# Mutating a nanobody against a VRR-NUC domain protein

The target is a VRR-NUC domain-containing protein from Bacillota.

Target sequence: MGWQSTTKSDPERQVEKYLTDKISNLGGLPWKFTSPGTAGVPDRIIIMNGLICFVELKRPRGGRISDMQQWRIEQLRKQGMKAYVIKNKEEVDYLVEHMMKGNLPE

Starting nanobody, numbered sequentially rather than by an antibody scheme: AVQLQASGGGFVQPGGSLRLSCAASGFTLSIYTMGWFRQAPGKEREFVSAISSSGGSTYYADSVKGRFTISRDNSKNTVYLQMNSLRAEDTATYYCAATSSLIRLRRFSKYYDYWGQGTQVTVSS

Modelled complex:
């Protein structure tokens, strides 16, 4: 059983577009992250200014992190990587501001 | 069900101490920033304190800095607020909340996903 969503313009995709446009416009790489055979990995790897982090995108209201997604974020953090859940444009701006200064939020 | 349960409130004289606890059930707090907010009757809910998911960063409203200490124990799925040198103006219902959002936005209640029901703190002579 499989589903495809052909509907865009949902709040999560709006936040994702804001993130990817902003990173790309600044010369960064907001690549989709996939790992075949590994469920629940974050949606994006953000590479910019010598830094790399992982981003899971959720809609501003009612966006829940699945148990698998939470476990993947914990795994990444145990390996010393920065992994974030981003739910709105203000959080995108905060992340970008840090990366432009050569650091990542805690 | 996903719940945050705040406890430890009560009546205390000015200058006294209380320790609030906030335990999660139905989810694991390890990736969440945890915050405490308070609301006195007739006033807006205000930020009190927050702690990053690792516990490496803590933040306080100016009105409580130096008197309150936030901490967490991820193995017990619990966050704490140690409140010392309590004053009458600390009287409020205290709410714990959780967000997976970035820590800078932690002072704004609209960015918190899960909320506890609150515990009453009353400071009176």
């Amino acid at each position: 059983m499989g589903w495809q969503s052909t509907t865009k313009s949902d709040p999560e995709r709006q936040v994702e577009k804001y993130l990817t446009d902003k990173i790309s416009n600044l010369g960064g790489l907001p690549w989709k992250f996939t790992s075949p055979g590994t469920a629940g990995v974050p949606d994006r790897i953000i590479i910019m200014n010598g830094l790399i982090c992982f981003v899971e995108l959720k809609r501003p209201r009612g966006g829940r992190i699945s148990d698998m997604q939470q476990w993947r974020i914990e795994q990444l953090r145990k390996q010393g990587m920065k992994a974030y859940v981003i739910k709105n444009k203000e959080e995108v701006d905060y992340l970008v501001e840090h990366m432009m200064k050569g650091n990542l939020p805690e | 069900a996903v719940q945050l349960q705040a406890s430890g409130g009560g009546f205390v004289q000015p200058g006294g101490s209380l320790r609030l606890s906030c335990a999660a059930s139905g989810f694991t707090l390890s990736i969440y920033t945890m915050g405490w907010f308070r609301q006195a009757p007739g006033k807006e809910r205000e930020f009190v304190s927050a702690i990053s998911s690792s516990g490496g960063s803590t933040y306080y409203a100016d009105s409580v800095k130096g008197r309150f200490t936030i901490s967490r124990d991820n193995s017990k799925n619990t966050v704490y607020l140690q409140m010392n040198s309590l004053r009458a103006e600390d009287t409020a219902t205290y709410y714990c909340a959780a967000t997976s959002s970035l820590i800078r936005l932690r002072r704004f209640s609209k960015y918190y996903d899960y909320w506890g029901q609150g515990t009453q703190v009353t400071v009176s002579s």

The structures and binding effects described here, however plausible, are computed predictions and not measurements.

1. The Ser100→Trp/Arg104→Gln/Tyr114→Asp variant looks like a worse binder in the prediction than the starting nanobody, our first reference. All three positions lie in CDR3. In the reference, Ser100 rests against the target's Val85, Arg104 lies on the target's Tyr94 and forms a salt bridge with its Glu97, and Tyr114 grazes its Arg64. The variant cannot be placed reliably on the target, so its contacts are unknown. Tryptophan may be too bulky and glutamine gives up a charge, but no single mutation can be blamed.

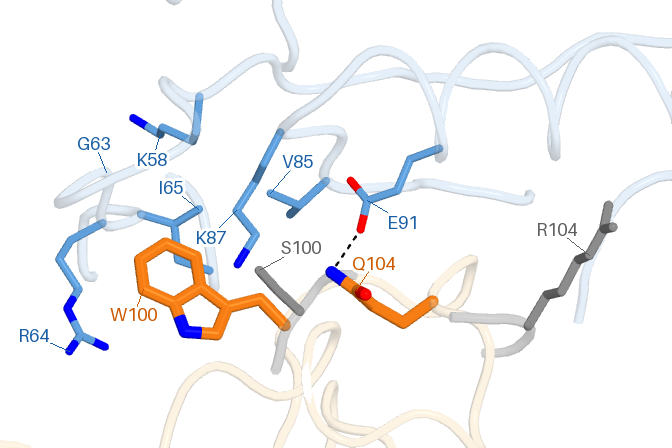
Ser100→Trp and Arg104→Gln, with old side chains in gray, new ones in orange and target residues, including Ile65, Val85 and Lys87, in blue. Only one of the repeated predictions is pictured each time, with dashes for its possible hydrogen bonds; only those that persist from model to model count as bonds in the text.

2. The Ile31→Val/Ser53→Arg/Leu105→Ile variant is one to drop: it is predicted to bind far worse. In the reference, Ile31 of CDR1 nestles among the target's Ile65, Gln70, Ile73 and Glu74. Ser53 of CDR2 hydrogen-bonds to the target's Arg77, and Leu105 of CDR3 leans on its Glu90 and Glu91. No dependable pose emerges for the variant. Valine might underfill the space at position 31, while arginine at 53 would bring like charges together.

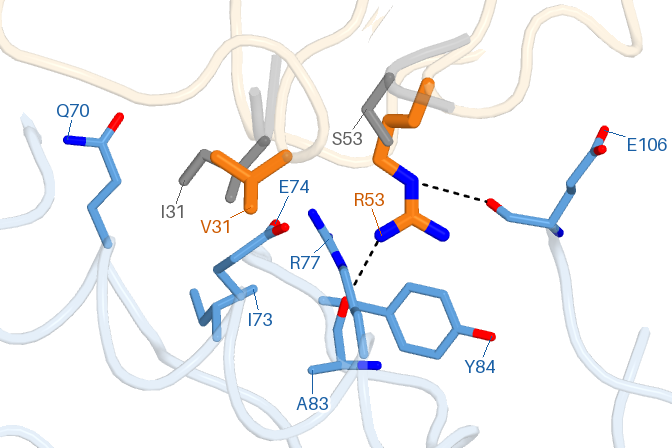
Ile31→Val and Ser53→Arg, shown with the target's Gln70, Ile73, Glu74 and Arg77.

3. Upon Ser57→Asp/Leu102→Val/Asp113→Pro, the complex is predicted to form far less readily. The reference's Ser57, in CDR2, hydrogen-bonds to the target's Glu106. In CDR3, Leu102 sits against the target's Tyr84, Glu91 and Tyr94, and Asp113 pairs with its Lys87. The variant's geometry is uncertain, but each mutation has a plausible cost: aspartate could repel the glutamate, valine has less reach, and proline cannot keep the salt bridge.

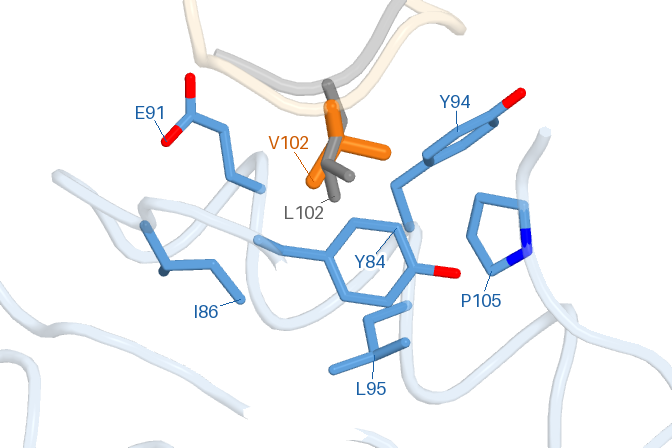
Leu102→Val among the target's Tyr84, Ile86, Tyr94 and Leu95.

4. The Tyr111→Val variant looks like a weaker binder than the reference in the model. Tyr111, in CDR3, lies against the target's Asn88, and with valine there the nanobody has no well-defined placement. A short, purely nonpolar side chain may be a poor match for this polar patch.

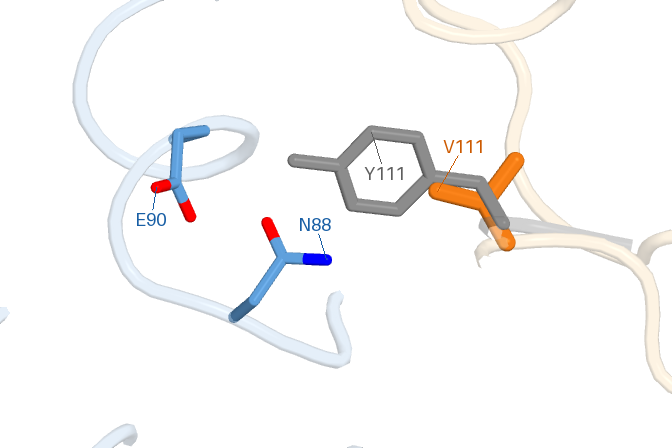
Tyr111→Val beside the target's Asn88 and Glu90.

5. Tyr114→Gln is a mutation to discard, with weaker predicted binding. The CDR3 tyrosine only brushes the target's Arg64, and the variant gives no trustworthy structure to compare. So faint a contact does not explain the loss.

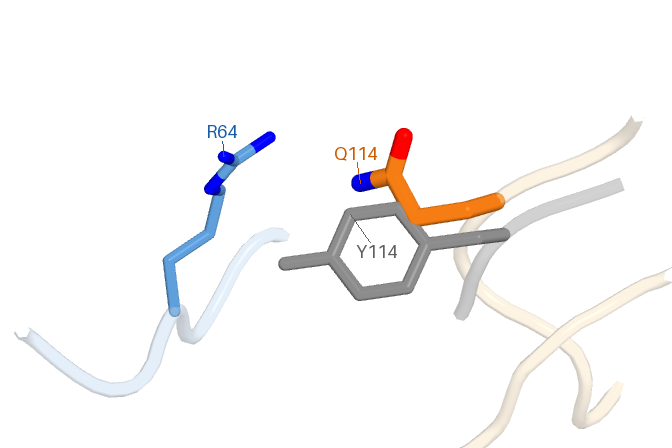
Tyr114→Gln near the target's Arg64.

6. Upon Thr28→His/Ser52→Arg/Ser101→Gly, the complex is expected to form more readily, and this variant becomes the reference. In CDR1, His28 keeps the backbone hydrogen bond to the target's Gln70 and also rests against that residue. In CDR2, Ser52 has no lasting partner, whereas Arg52 lies along the target's Glu106, forming a salt bridge and a hydrogen bond to its backbone. In CDR3, Gly101 gives up serine's hydrogen bond to the target's Glu91, which Leu105 also stops touching. Meanwhile the binder's Leu102 gains a backbone-to-backbone hydrogen bond with the target's Val85 and a contact with its Leu95. Glycine may let the loop settle closer, though this trial cannot divide the credit among the mutations.

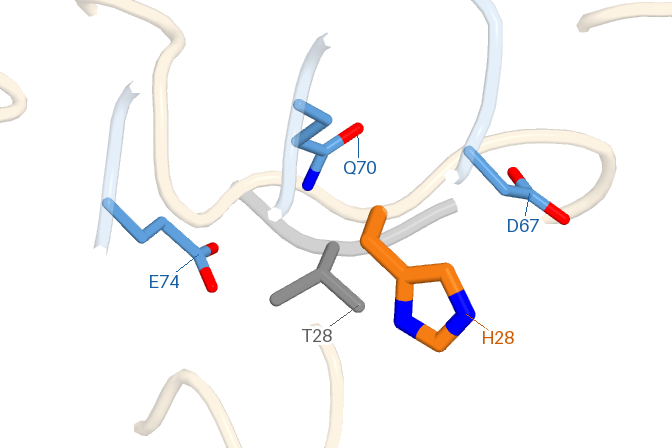
Thr28→His with the target's Asp67, Gln70 and Glu74.

7. The Gly101→Trp variant looks, by prediction, like a far worse binder than the new reference. Gly101 makes only glancing contact with the target's Val85, Lys87 and Glu91, and the tryptophan variant finds no convincing pose. Light contact need not mean spare room: a large ring here could push the neighboring binder backbone away from the target.

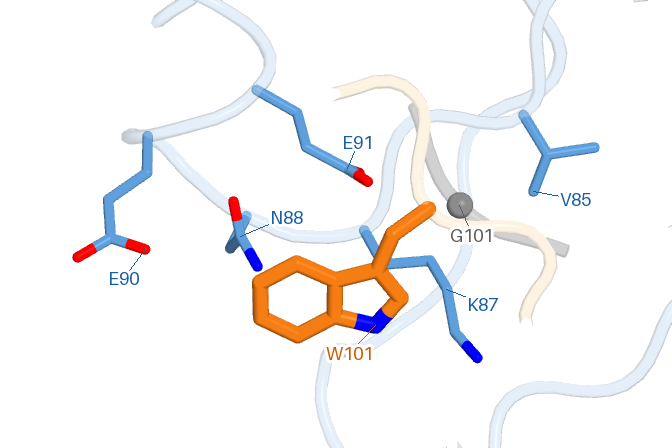
Gly101→Trp with the target's Val85, Lys87 and Glu91.

8. The Ser54→Asp variant is set aside, as it is computed to bind worse. Ser54 of CDR2 just reaches the target's Arg77, so a salt bridge might seem within range, but the variant cannot be positioned with confidence. The target's Glu106 is also in the neighborhood, and repulsion from it may outweigh any attraction.

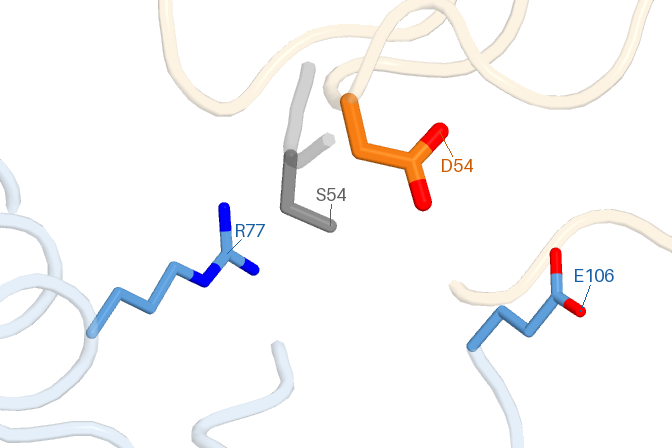
Ser54→Asp with the target's Arg77 and Glu106.

9. Upon Gly101→Asp, the modelled complex forms less readily. Where glycine skims the target's Val85, Lys87 and Glu91, Asp101 makes a salt bridge with its Arg77, and the binder's Ser100 gains a hydrogen bond to the target's Glu91. However, the binder's Arg52 loses both its salt bridge and its hydrogen bond to the target's Glu106, and Ile31 comes away from the target's Glu74. The new charge pair appears to shift the nanobody at the expense of more useful contacts.

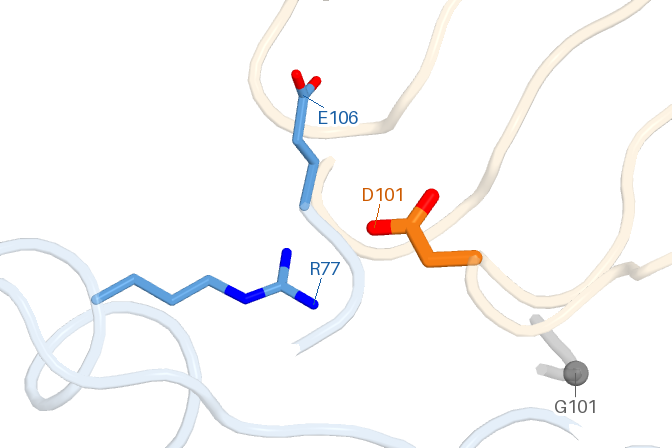
Gly101→Asp, with the old binder laid onto the new pose and the target's Arg77 and Glu106 drawn.

10. The Leu29→Trp/Ile31→Leu/Arg104→Lys variant looks like a much poorer binder than the reference in the calculation. Leu29 of CDR1 has no steady contact with the target, so tryptophan there might disturb the loop itself. The other mutations seem mild, yet they reshape the side chains that meet the target's Ile65 and Ile73 at one site and its Tyr94 and Glu97 at another. Without a reliable pose, the cause stays open.

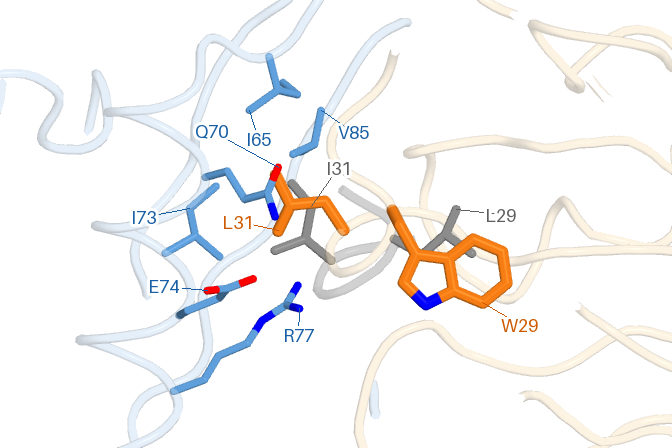
Ile31→Leu and Leu29→Trp with the target's Ile65, Gln70, Ile73 and Glu74.

11. The Ser100→Ala variant is a keeper: it is predicted to bind better and becomes the reference. In the outgoing reference, Ser100 only grazes the target's Ile65, Val85 and Lys87, whereas Ala100 settles against that valine. A methyl group probably suits this largely nonpolar spot better than a hydroxyl, which is costly to take out of water without a hydrogen-bond partner.

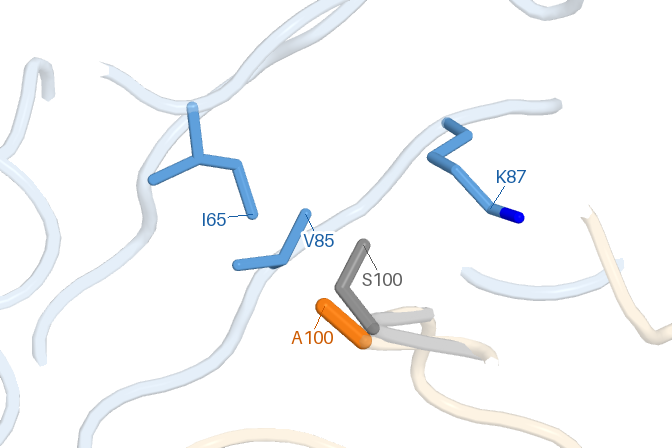
Ser100→Ala with the target's Ile65, Val85 and Lys87.

12. Upon His28→Tyr, the complex is predicted to form about as readily, so the reference keeps histidine. Both residues make the same backbone hydrogen bond to the target's Gln70. A contact made through the main chain plausibly depends little on which ring is attached.

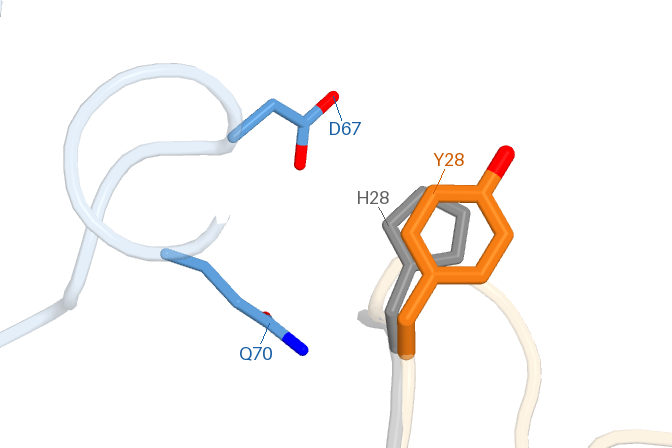
His28→Tyr beside the target's Asp67 and Gln70.

13. The Leu29→Thr/Tyr32→Leu/Gly101→Ser variant looks far weaker than the reference in predicted binding. In the reference's CDR1, Leu29 and Tyr32 lightly touch the target's Gln70, and Tyr32 also brushes its Ile65. The variant has no clear binding geometry. The two CDR1 residues may support their loop's shape, and restoring serine at 101 may spoil the close fit of CDR3, but these effects cannot be separated.

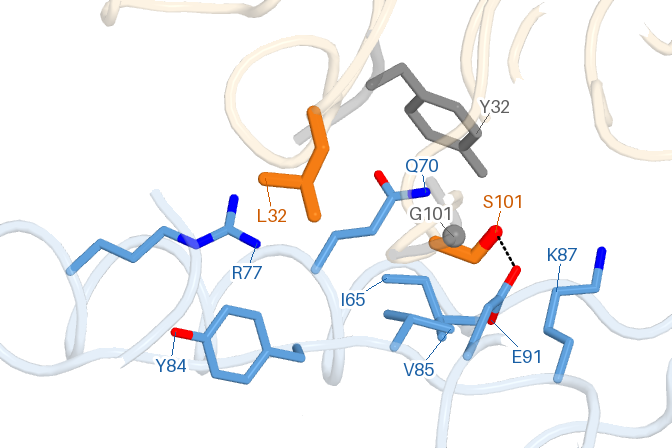
Gly101→Ser and Tyr32→Leu with the target's Ile65, Gln70, Val85 and Glu91.

14. The Ser30→Arg/Ser53→Arg/Leu102→Val variant is dropped, with far worse computed binding. The reference's Ser30 hydrogen-bonds to the target's Gln70 and Glu74, and Ser53 to the target's Arg77. The binder's Leu102 now fills a hydrophobic site formed by the target's Tyr84, Ile86, Tyr94, Leu95 and Pro105. The variant's pose is unresolved, but arginines could crowd the target helix and valine could leave a gap. Ser53→Arg and Leu102→Val each appear in an earlier large loss too, though neither is tested alone.

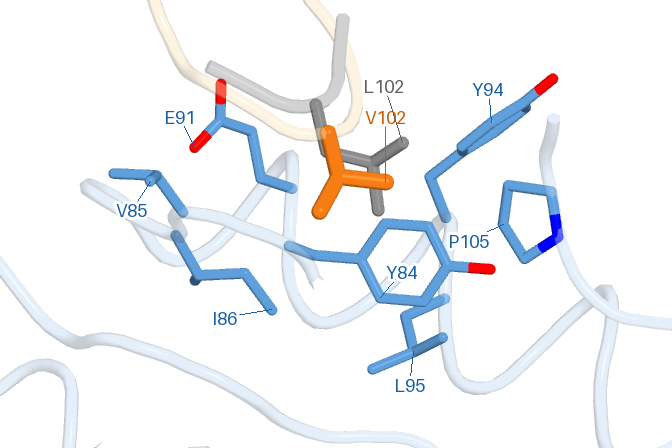
Leu102→Val with the target's Tyr84, Ile86, Tyr94, Leu95 and Pro105.

15. Upon Tyr111→Asn, the modelled complex forms more readily, and the mutation joins the reference. Before the change, Tyr111 lies against the target's Glu90 and hydrogen-bonds to it. Asn111 merely skims the target's Lys87, and the binder's Thr99 loses its hydrogen bond to that lysine, so the contacts do not explain the gain. Since valine fares worse in trial 4, polarity may matter here more than size, although that trial uses an earlier reference.

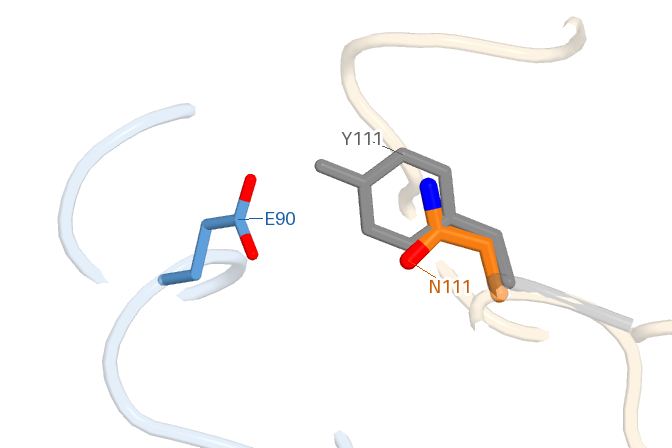
Tyr111→Asn beside the target's Glu90.

16. The Arg52→Tyr variant looks like a worse binder than the reference in the prediction. Tyrosine still rests on the target's Glu106 but cannot form arginine's salt bridge. The binder's Ser57 picks up a hydrogen bond to that glutamate, while its Ser30 loses one to the target's Gln70. This single mutation suggests that the positive charge at 52 adds something that packing alone does not.

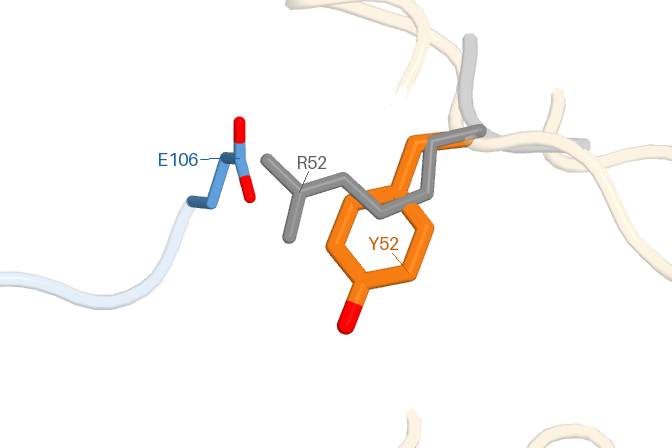
Arg52→Tyr beside the target's Glu106.

17. The Ser30→Asn/Ile31→Trp/Ala100→Phe variant is one to leave behind: it is expected to bind far worse. Each mutation enlarges a side chain that already meets the target: Ser30 at the target's Gln70 and Glu74, Ile31 at those residues and its Ile65 and Ile73, and Ala100 at its Val85. Overcrowding is a reasonable guess, though there is no secure pose to confirm it.

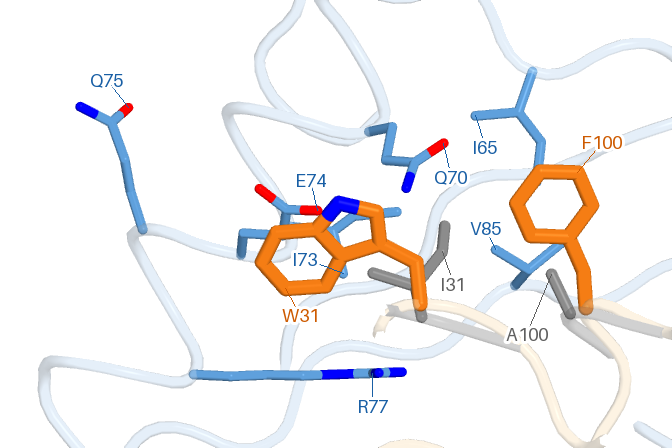
Ile31→Trp and Ala100→Phe, with the variant laid onto the earlier design's pose beside the target's Ile65, Ile73, Glu74 and Val85.

18. Upon Arg104→Ser, the complex is predicted to form far less readily. Serine still touches the target's Tyr94, but the salt bridge to its Glu97 is gone. The binder's Thr99 and the backbone of its Asn111 gain hydrogen bonds to the target's Lys87, and Leu102 gains packing against the target's Glu91. These additions do not make up the difference, which points to the lost charge pair as an important anchor.

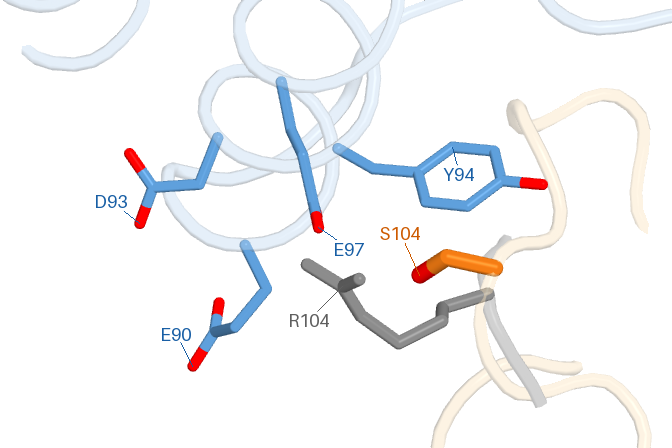
Arg104→Ser with the target's Glu90, Asp93, Tyr94 and Glu97.

The best design overall is the reference from trial 15, which carries Thr28→His/Ser52→Arg/Ser100→Ala/Ser101→Gly/Tyr111→Asn. It is predicted to bind far better than the starting nanobody, and its interface is modelled with confidence.

Final sequence: AVQLQASGGGFVQPGGSLRLSCAASGFHLSIYTMGWFRQAPGKEREFVSAIRSSGGSTYYADSVKGRFTISRDNSKNTVYLQMNSLRAEDTATYYCAATAGLIRLRRFSKNYDYWGQGTQVTVSS

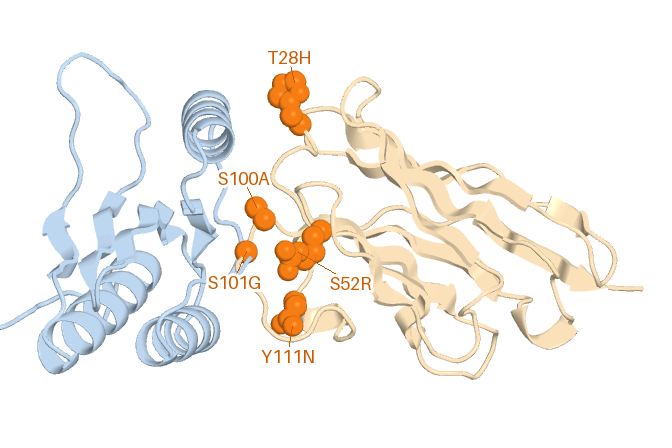
The whole final complex, with the target in pale blue, the binder in pale orange and the side chains that differ from the start as orange spheres.

Against this target, the predictions favor a close hydrophobic fit supported by salt bridges. The binder's Leu102 occupies the site lined by the target's Tyr84, Ile86, Tyr94, Leu95 and Pro105, while its backbone hydrogen-bonds to the target's Val85 and Glu91. Just before it, the small residues Ala100 and Gly101 do best among those tried. In CDR1, Ile31 supplies another nonpolar contact at the target's Ile65 and Ile73. The binder's Ser30 and Ser53 offer compact hydrogen-bonding groups to the target helix bearing Gln70, Glu74 and Arg77.

Among the charges, single mutations support arginine at binder positions 104 and 52, facing the target's Glu97 and Glu106 respectively. The final model also pairs the binder's Lys110 with the target's Glu90 and the binder's Asp113 with the target's Lys87, though neither pair is tested in isolation. Binder position 28 accepts histidine or tyrosine, and 111 favors asparagine.

The predictions argue against removing either arginine, placing tryptophan or aspartate at 101, or introducing aspartate at 54, valine at 111 or glutamine at 114. Bulkier residues at 30, 31, 53 and 100, and a shorter one at 102, also look risky, although that evidence comes only from combined mutations.